Side-chain replacements in a minibinder against a LAGLIDADG homing endonuclease

The target was a LAGLIDADG homing endonuclease from Bdelloidea, possibly a single domain of it.

Target sequence: MVLKLSNGKSISSKNEILSISDGLSFGFCRTYCSRSVTITSKPNKLVALKEPNFPQDAYPPVKRIYHLSGKQWQELIKLIDAERFQSLDDRIGCPNCADGGAEWIEIKWRDRSKRVTFENGALIKGFEGLVVQLRNIRNKYTENL

Starting binder sequence: STMPLTVIDRGEPVEVELPSDLSDDDAVAQAVELLKDEVTIEPDELAAILRESLRRVKAKSGQ

Predicted structure:
Amino acid sequence: MVLKLSNGKSISSKNEILSISDGLSFGFCRTYCSRSVTITSKPNKLVALKEPNFPQDAYPPVKRIYHLSGKQWQELIKLIDAERFQSLDDRIGCPNCADGGAEWIEIKWRDRSKRVTFENGALIKGFEGLVVQLRNIRNKYTENL
Amino acid sequence: STMPLTVIDRGEPVEVELPSDLSDDDAVAQAVELLKDEVTIEPDELAAILRESLRRVKAKSGQ
């Protein structure tokens, strides 16, 4: 689908961000090893989730849903240049090395998505503000989940 | 200030946090909007479940 007009007008619907997810997981773990948030603007919400790395009847996924303001959404999307984020390597550093866990950020647009996985606690060059802000949001909404 | 509402979806609890100062109709409408893509329950049934959950939460808190 072509989302831009022939005269060079905005491609905002092609580059419109539909969701932003941030997560932390530990590879060798038997219970709720993964925790994440998924944030959208249509509707304005945040879904906090914890789950095991593989489906287990004893540890069903746990979700809690919050309203997240349009202002908070705008603050996040300002940190995301679509072309620059899409150009990142899918894996940065050594996620899951030495039982250290892995963080990821996943951004979904209308016709594509990009997931970048990196070392727990690390930053991504050029996206330091995004990483820190999402990490703080994830910690806030999953620490008591 | 917020209040939690819980629905059971396929045997699992799903919780939504709502502002505690909403009217019942507004609370149910907002909860349906937030939950409809997160549960397998159809929106009309979801609204009925949420209205009952809200009634119980408010009875417990004395509101």
């Amino acid at each position: 689908m072509v989302l831009k007009l022939s005269n060079g007008k905005s491609i905002s619907s092609k580059n419109e961000i539909l969701s932003i997810s941030d997560g932390l997981s530990f590879g060798f773990c038997r219970t709720y090893c993964s925790r994440s948030v998924t944030i959208t603007s249509k509707p304005n919400k945040l879904v906090a989730l914890k789950e095991p790395n593989f489906p287990q009847d004893a540890y069903p996924p746990v979700k809690r849903i919050y309203h997240l303001s349009g202002k908070q959404w705008q603050e996040l999307i300002k940190l995301i240049d679509a072309e620059r984020f899409q150009s990142l390597d899918d894996r940065i550093g050594c996620p899951n090395c030495a039982d250290g866990g892995a963080e990821w950020i996943e951004i979904k647009w209308r016709d594509r998505s990009k997931r970048v996985t990196f070392e727990n606690g690390a930053l991504i060059k050029g996206f330091e503000g995004l990483v820190v802000q999402l990490r703080n949001i994830r910690n806030k909404y999953t620490e008591n989940l | 200030s917020t209040m939690p509402l819980t629905v059971i979806d396929r045997g699992e609890p799903v919780e939504v946090e709502l502002p505690s100062d909403l009217s019942d109709d507004d609370a149910v409408a907002q909860a349906v909007e937030l939950l409809k893509d997160e549960v397998t329950i159809e929106p009309d049934e979801l609204a009925a479940i949420l209205r009952e959950s809200l009634r119980r939460v408010k009875a417990k808190s004395g509101q």

Every structure here was modelled, and every binding outcome is a prediction drawn from those models rather than a measurement.

1. The replacement E38Q, in the binder's first helix, gave a large predicted loss against the starting design, which remained the incumbent. Glu38 had formed salt bridges with target Lys45 and Lys63, whereas the variant could not be placed reliably on the target. Glutamine is similar in size but neutral, so the negative charge probably mattered.

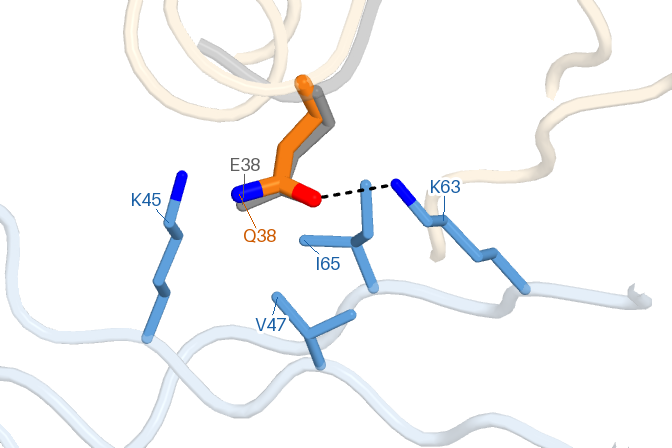
E38Q near target Lys45, Val47, Lys63 and Ile65, with the old side chain gray, the new one orange and target residues blue. In every panel, a dashed line is a polar contact in that particular model; the discussion ignores those that don't recur across predictions.

2. E33L, in the same helix, left predicted binding about the same and was not kept. Glutamate and leucine each rested against target Pro43, suggesting that this contact did not depend on charge.

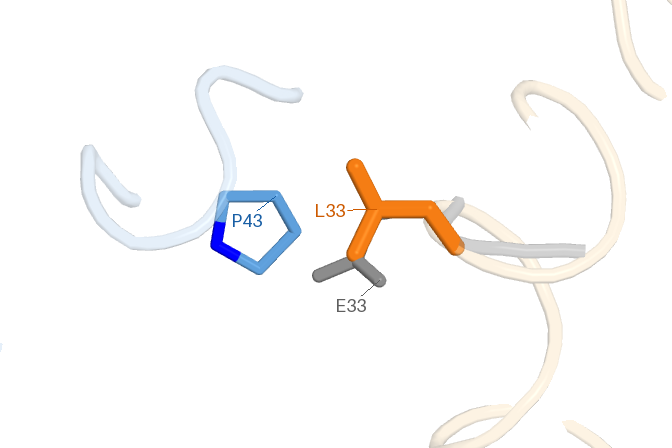
E33L beside target Pro43.

3. With L34E, the binder was predicted to bind far more weakly. Leu34 had lain against target Lys45 and made a backbone hydrogen bond to it, but the variant had no dependable binding geometry. A nearby lysine was evidently not enough to make an acid suitable, perhaps because its hydrocarbon stem needed a nonpolar partner.

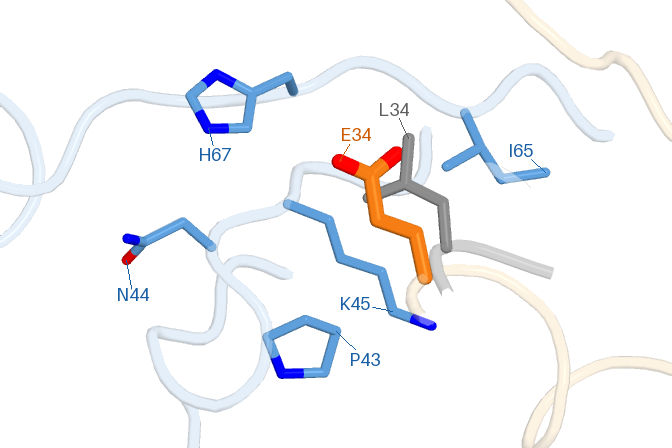
L34E, superimposed on the earlier design's pose, near target Pro43, Asn44, Lys45, Ile65 and His67.

4. E17V, in the binder's second strand, produced a large predicted gain and became the incumbent. Like glutamate, valine lay against target Arg64 and Tyr66 and hydrogen-bonded to Ile65, backbone to backbone. Binder Glu15 added a main-chain bond with target Lys63, although some contacts elsewhere were lost. Valine's β-branched shape favors strands and may have steadied the pairing between the chains.

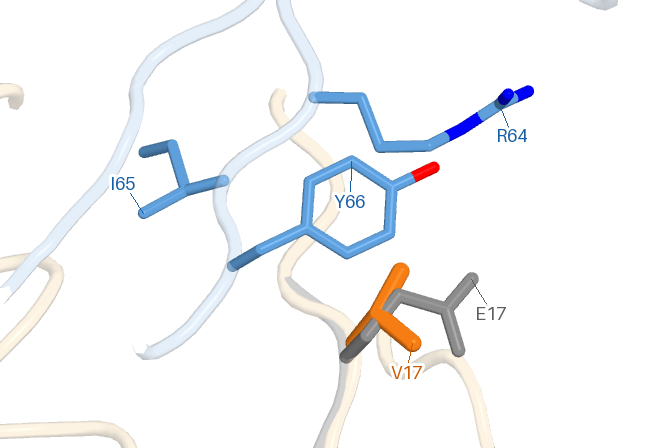
E17V opposite target Arg64, Ile65 and Tyr66.

5. Combining E12I with V17E brought a predicted loss. Binder position 12 stayed at the fringe, near target Pro61, and Glu17 kept the partners that valine had. The contacts explained little, but the direction agreed with the preference for valine in variant 4.

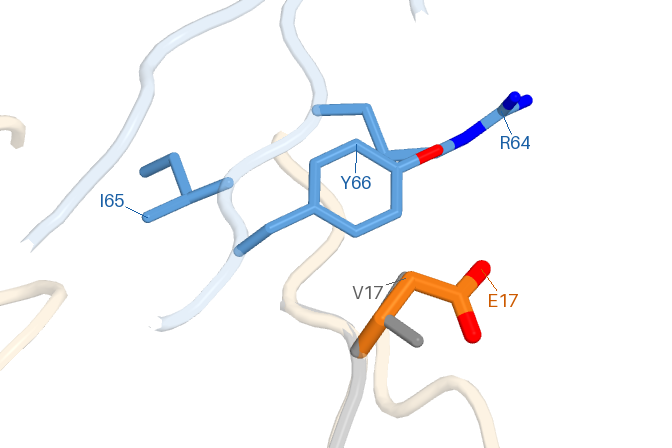
V17E beside target Arg64, Ile65 and Tyr66.

6. The variant carrying E12T and P13I was predicted to bind more tightly and took over as incumbent. Thr12 settled against target Pro61 and Lys63. Where Pro13 had made no lasting contact, Ile13 met target Pro60 and Val62 and formed main-chain hydrogen bonds with Pro61 and Lys63. Proline lacks an amide hydrogen, so its removal plausibly extended the strand pairing, though neither replacement was tested alone.

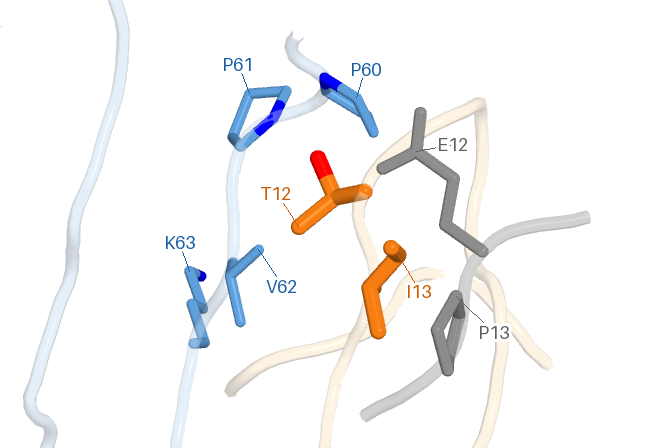
P13I and E12T along target Pro60, Pro61, Val62 and Lys63.

7. V17E together with P43E led to a predicted loss. Glu17 gained a salt bridge with target Arg64, while binder position 43, in the second helix, had no persistent contact before or after. The new ion pair apparently could not make up for losing valine, although an indirect effect of P43E remained possible.

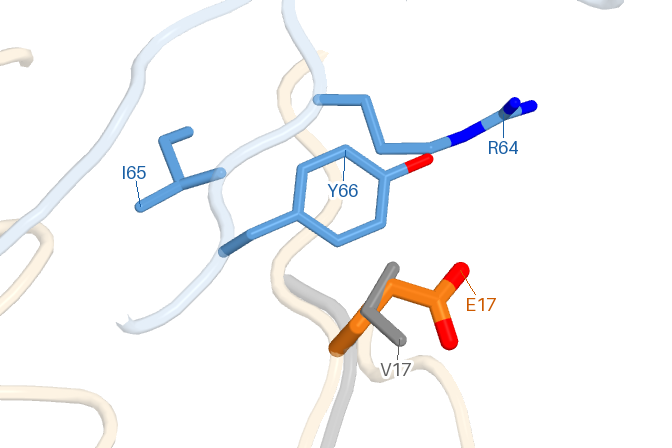
V17E with target Arg64, Ile65 and Tyr66.

8. V14I and V17F together made little difference to predicted binding, and the incumbent stayed. Ile14 engaged target Lys63 and Ile65 more fully than valine had, and Phe17 preserved the contacts with target Arg64, Ile65 and Tyr66. Larger nonpolar residues seemed tolerated, unless opposing effects cancelled.

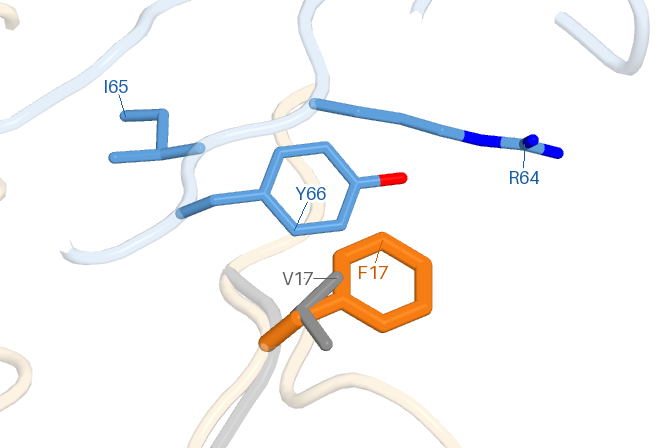
V17F next to target Arg64, Ile65 and Tyr66.

9. For I13N with V14T, the prediction was essentially unchanged, and neither was carried forward. Asn13 gave up the packing against target Pro60 and Val62 but retained the main-chain bonds, while Thr14 leaned on target Lys63 and Ile65. This suggested that the backbone at position 13 mattered more than a nonpolar side chain.

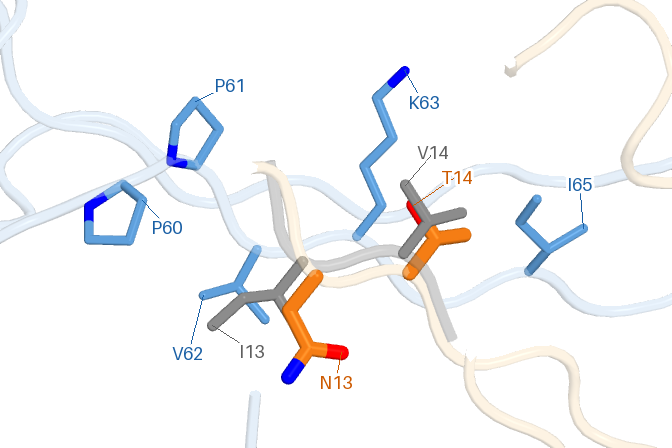
I13N and V14T facing target Pro60, Pro61, Val62, Lys63 and Ile65.

10. Pairing L35F with E38L caused a large predicted loss. Leu35 had touched target Ile65, and Glu38 had bridged target Lys45 and Lys63; without them, no convincing complex emerged. Removing the charge could have sufficed, as in variant 1, so the effect of phenylalanine was unresolved.

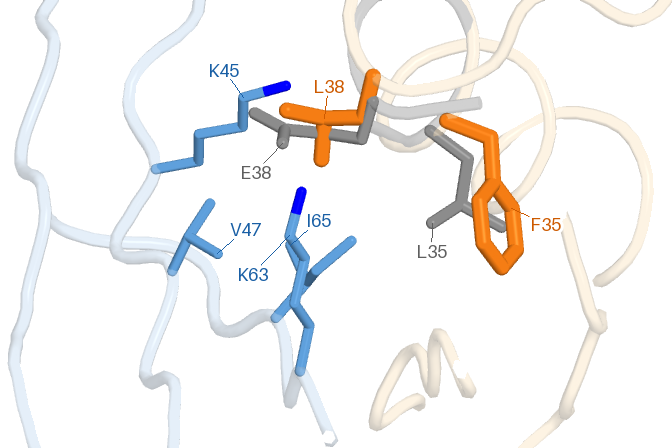
E38L and L35F near target Lys45, Val47, Lys63 and Ile65.

11. A variant with T12W and E38W was predicted to bind far more weakly. It exchanged the threonine beside target Pro61 and the glutamate beside the target lysines for bulky rings, and its placement became uncertain. The missing carboxylate was again a likely cause, though crowding may have contributed.

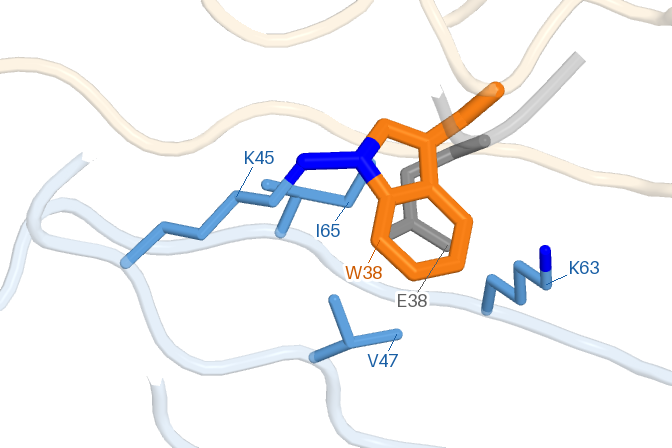
E38W among target Lys45, Val47, Lys63 and Ile65.

12. L34Q resulted in a predicted loss. Gln34 kept leucine's contacts with target Lys45 and even reached Ile65, so lost contacts were not the explanation. Read alongside variant 3, this implied a preference for a nonpolar residue, with a neutral amide less costly than an acid.

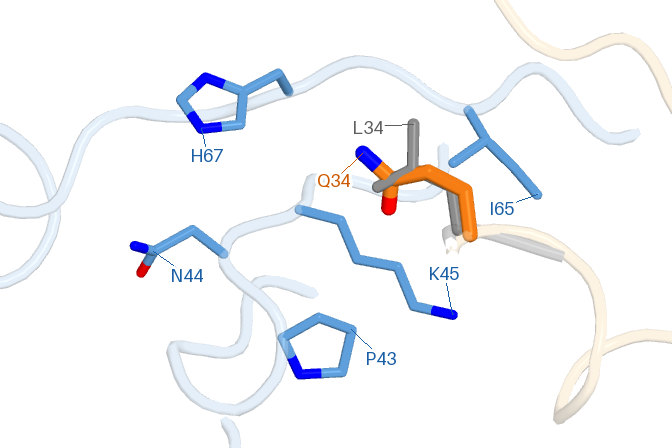
L34Q near target Pro43, Asn44, Lys45, Ile65 and His67.

13. With V17K and L22Q, the design was expected to bind more weakly. Lys17 maintained the strand contacts but brought a positive charge close to target Arg64, while binder loop position 22 had no regular target partner in either form. Repulsion was a reasonable explanation, although L22Q might also have affected the binder's fold.

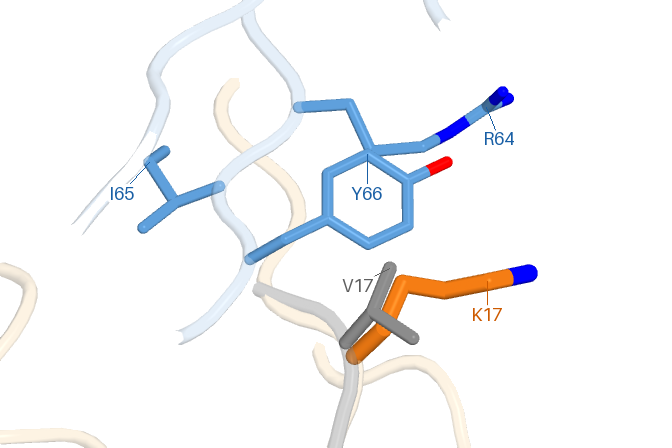
V17K opposite target Arg64, Ile65 and Tyr66.

14. L35A, in the first helix, yielded a predicted gain and joined the incumbent. Alanine only grazed target Ile65, against which leucine had rested, while binder Glu38 picked up a contact with target Val47. The smaller, helix-favoring residue may have let the helix sit more comfortably against the target.

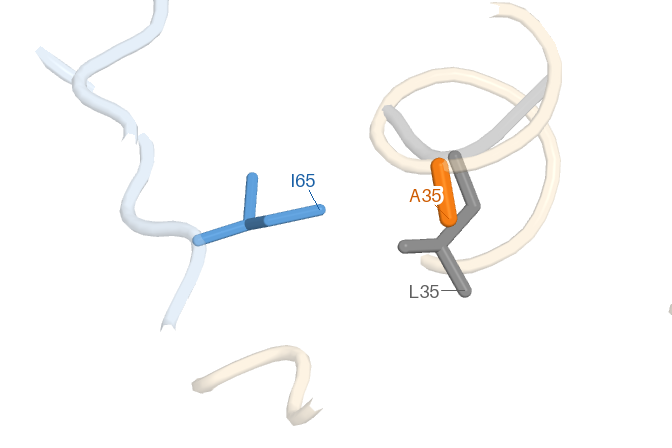
L35A beside target Ile65.

15. G11V combined with I13E gave a large predicted loss. Binder loop position 11 remained peripheral. Glu13 held its main-chain bonds but lost contact with target Pro60, and binder Glu15 no longer packed against target Arg64. Glutamate may have suited this strand poorly, or the loop may have needed glycine's flexibility; the variant could not separate these possibilities.

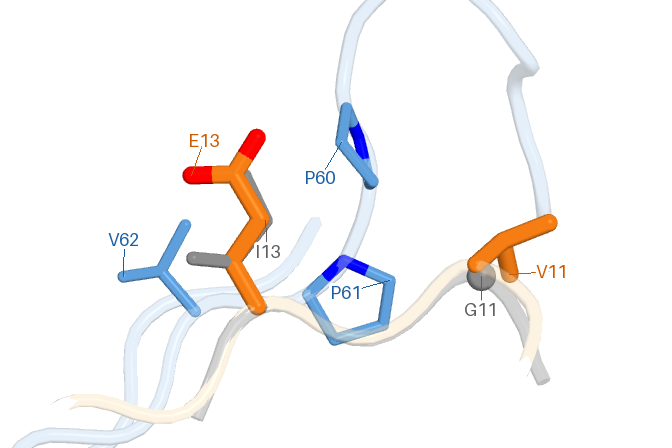
I13E and G11V near target Pro60, Pro61 and Val62.

16. After D37E, predicted binding was about level with the incumbent, which was retained. Asp37, in the first helix, had formed a salt bridge with target Lys45, whereas the longer glutamate only brushed it. That ion pair therefore appeared dispensable.

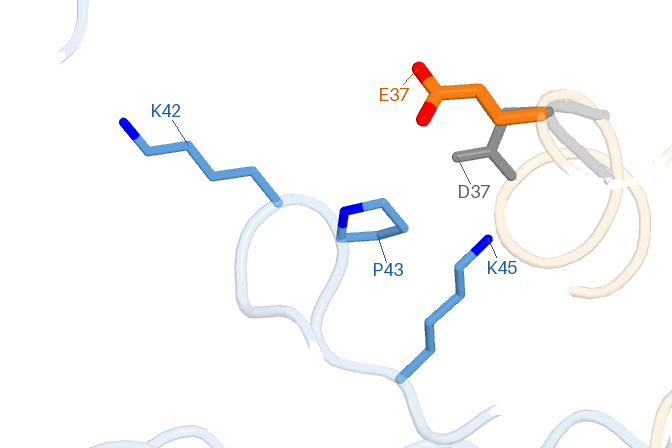
D37E with target Lys42, Pro43 and Lys45.

The best design overall was variant 14, which carried E12T, P13I, E17V and L35A. It was predicted to bind far more tightly than the start, and its interface was modelled with confidence.

Final binder sequence: STMPLTVIDRGTIVEVVLPSDLSDDDAVAQAVELAKDEVTIEPDELAAILRESLRRVKAKSGQ

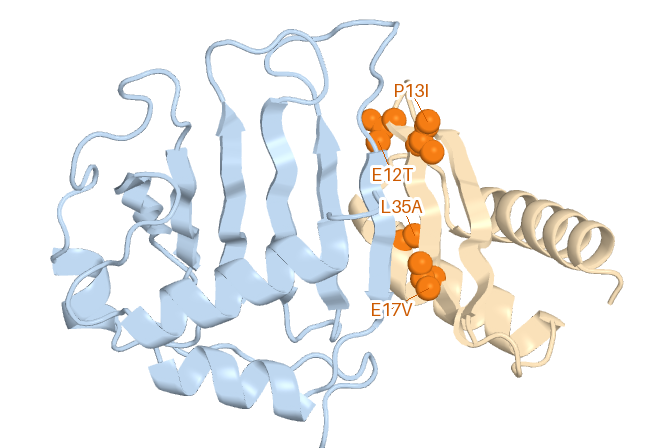
The final complex, with the target pale blue, the binder pale orange and the side chains that differ from the start as orange spheres.

The predictions favored a binder strand whose residues 13, 15 and 17 paired with the target backbone at Pro61, Lys63 and Ile65. Position 13 appeared to need a free backbone amide, as in isoleucine or asparagine, alongside Thr12. Position 17 favored a nonpolar residue such as valine over target Arg64 and Tyr66. Between them, binder Val14 and Val16 covered target Ile65 and binder Glu15 formed a salt bridge with target Arg64, though positions 15 and 16 were never varied.

On the binder's first helix, the predictions favored glutamate at 38 to meet target Lys45 and Lys63, nonpolar leucine at 34 and small alanine at 35, while positions 33 and 37 tolerated the replacements tried. They argued against removing the charge at 38, making 34 polar, placing either charge at 17, or combining valine at 11 with glutamate at 13.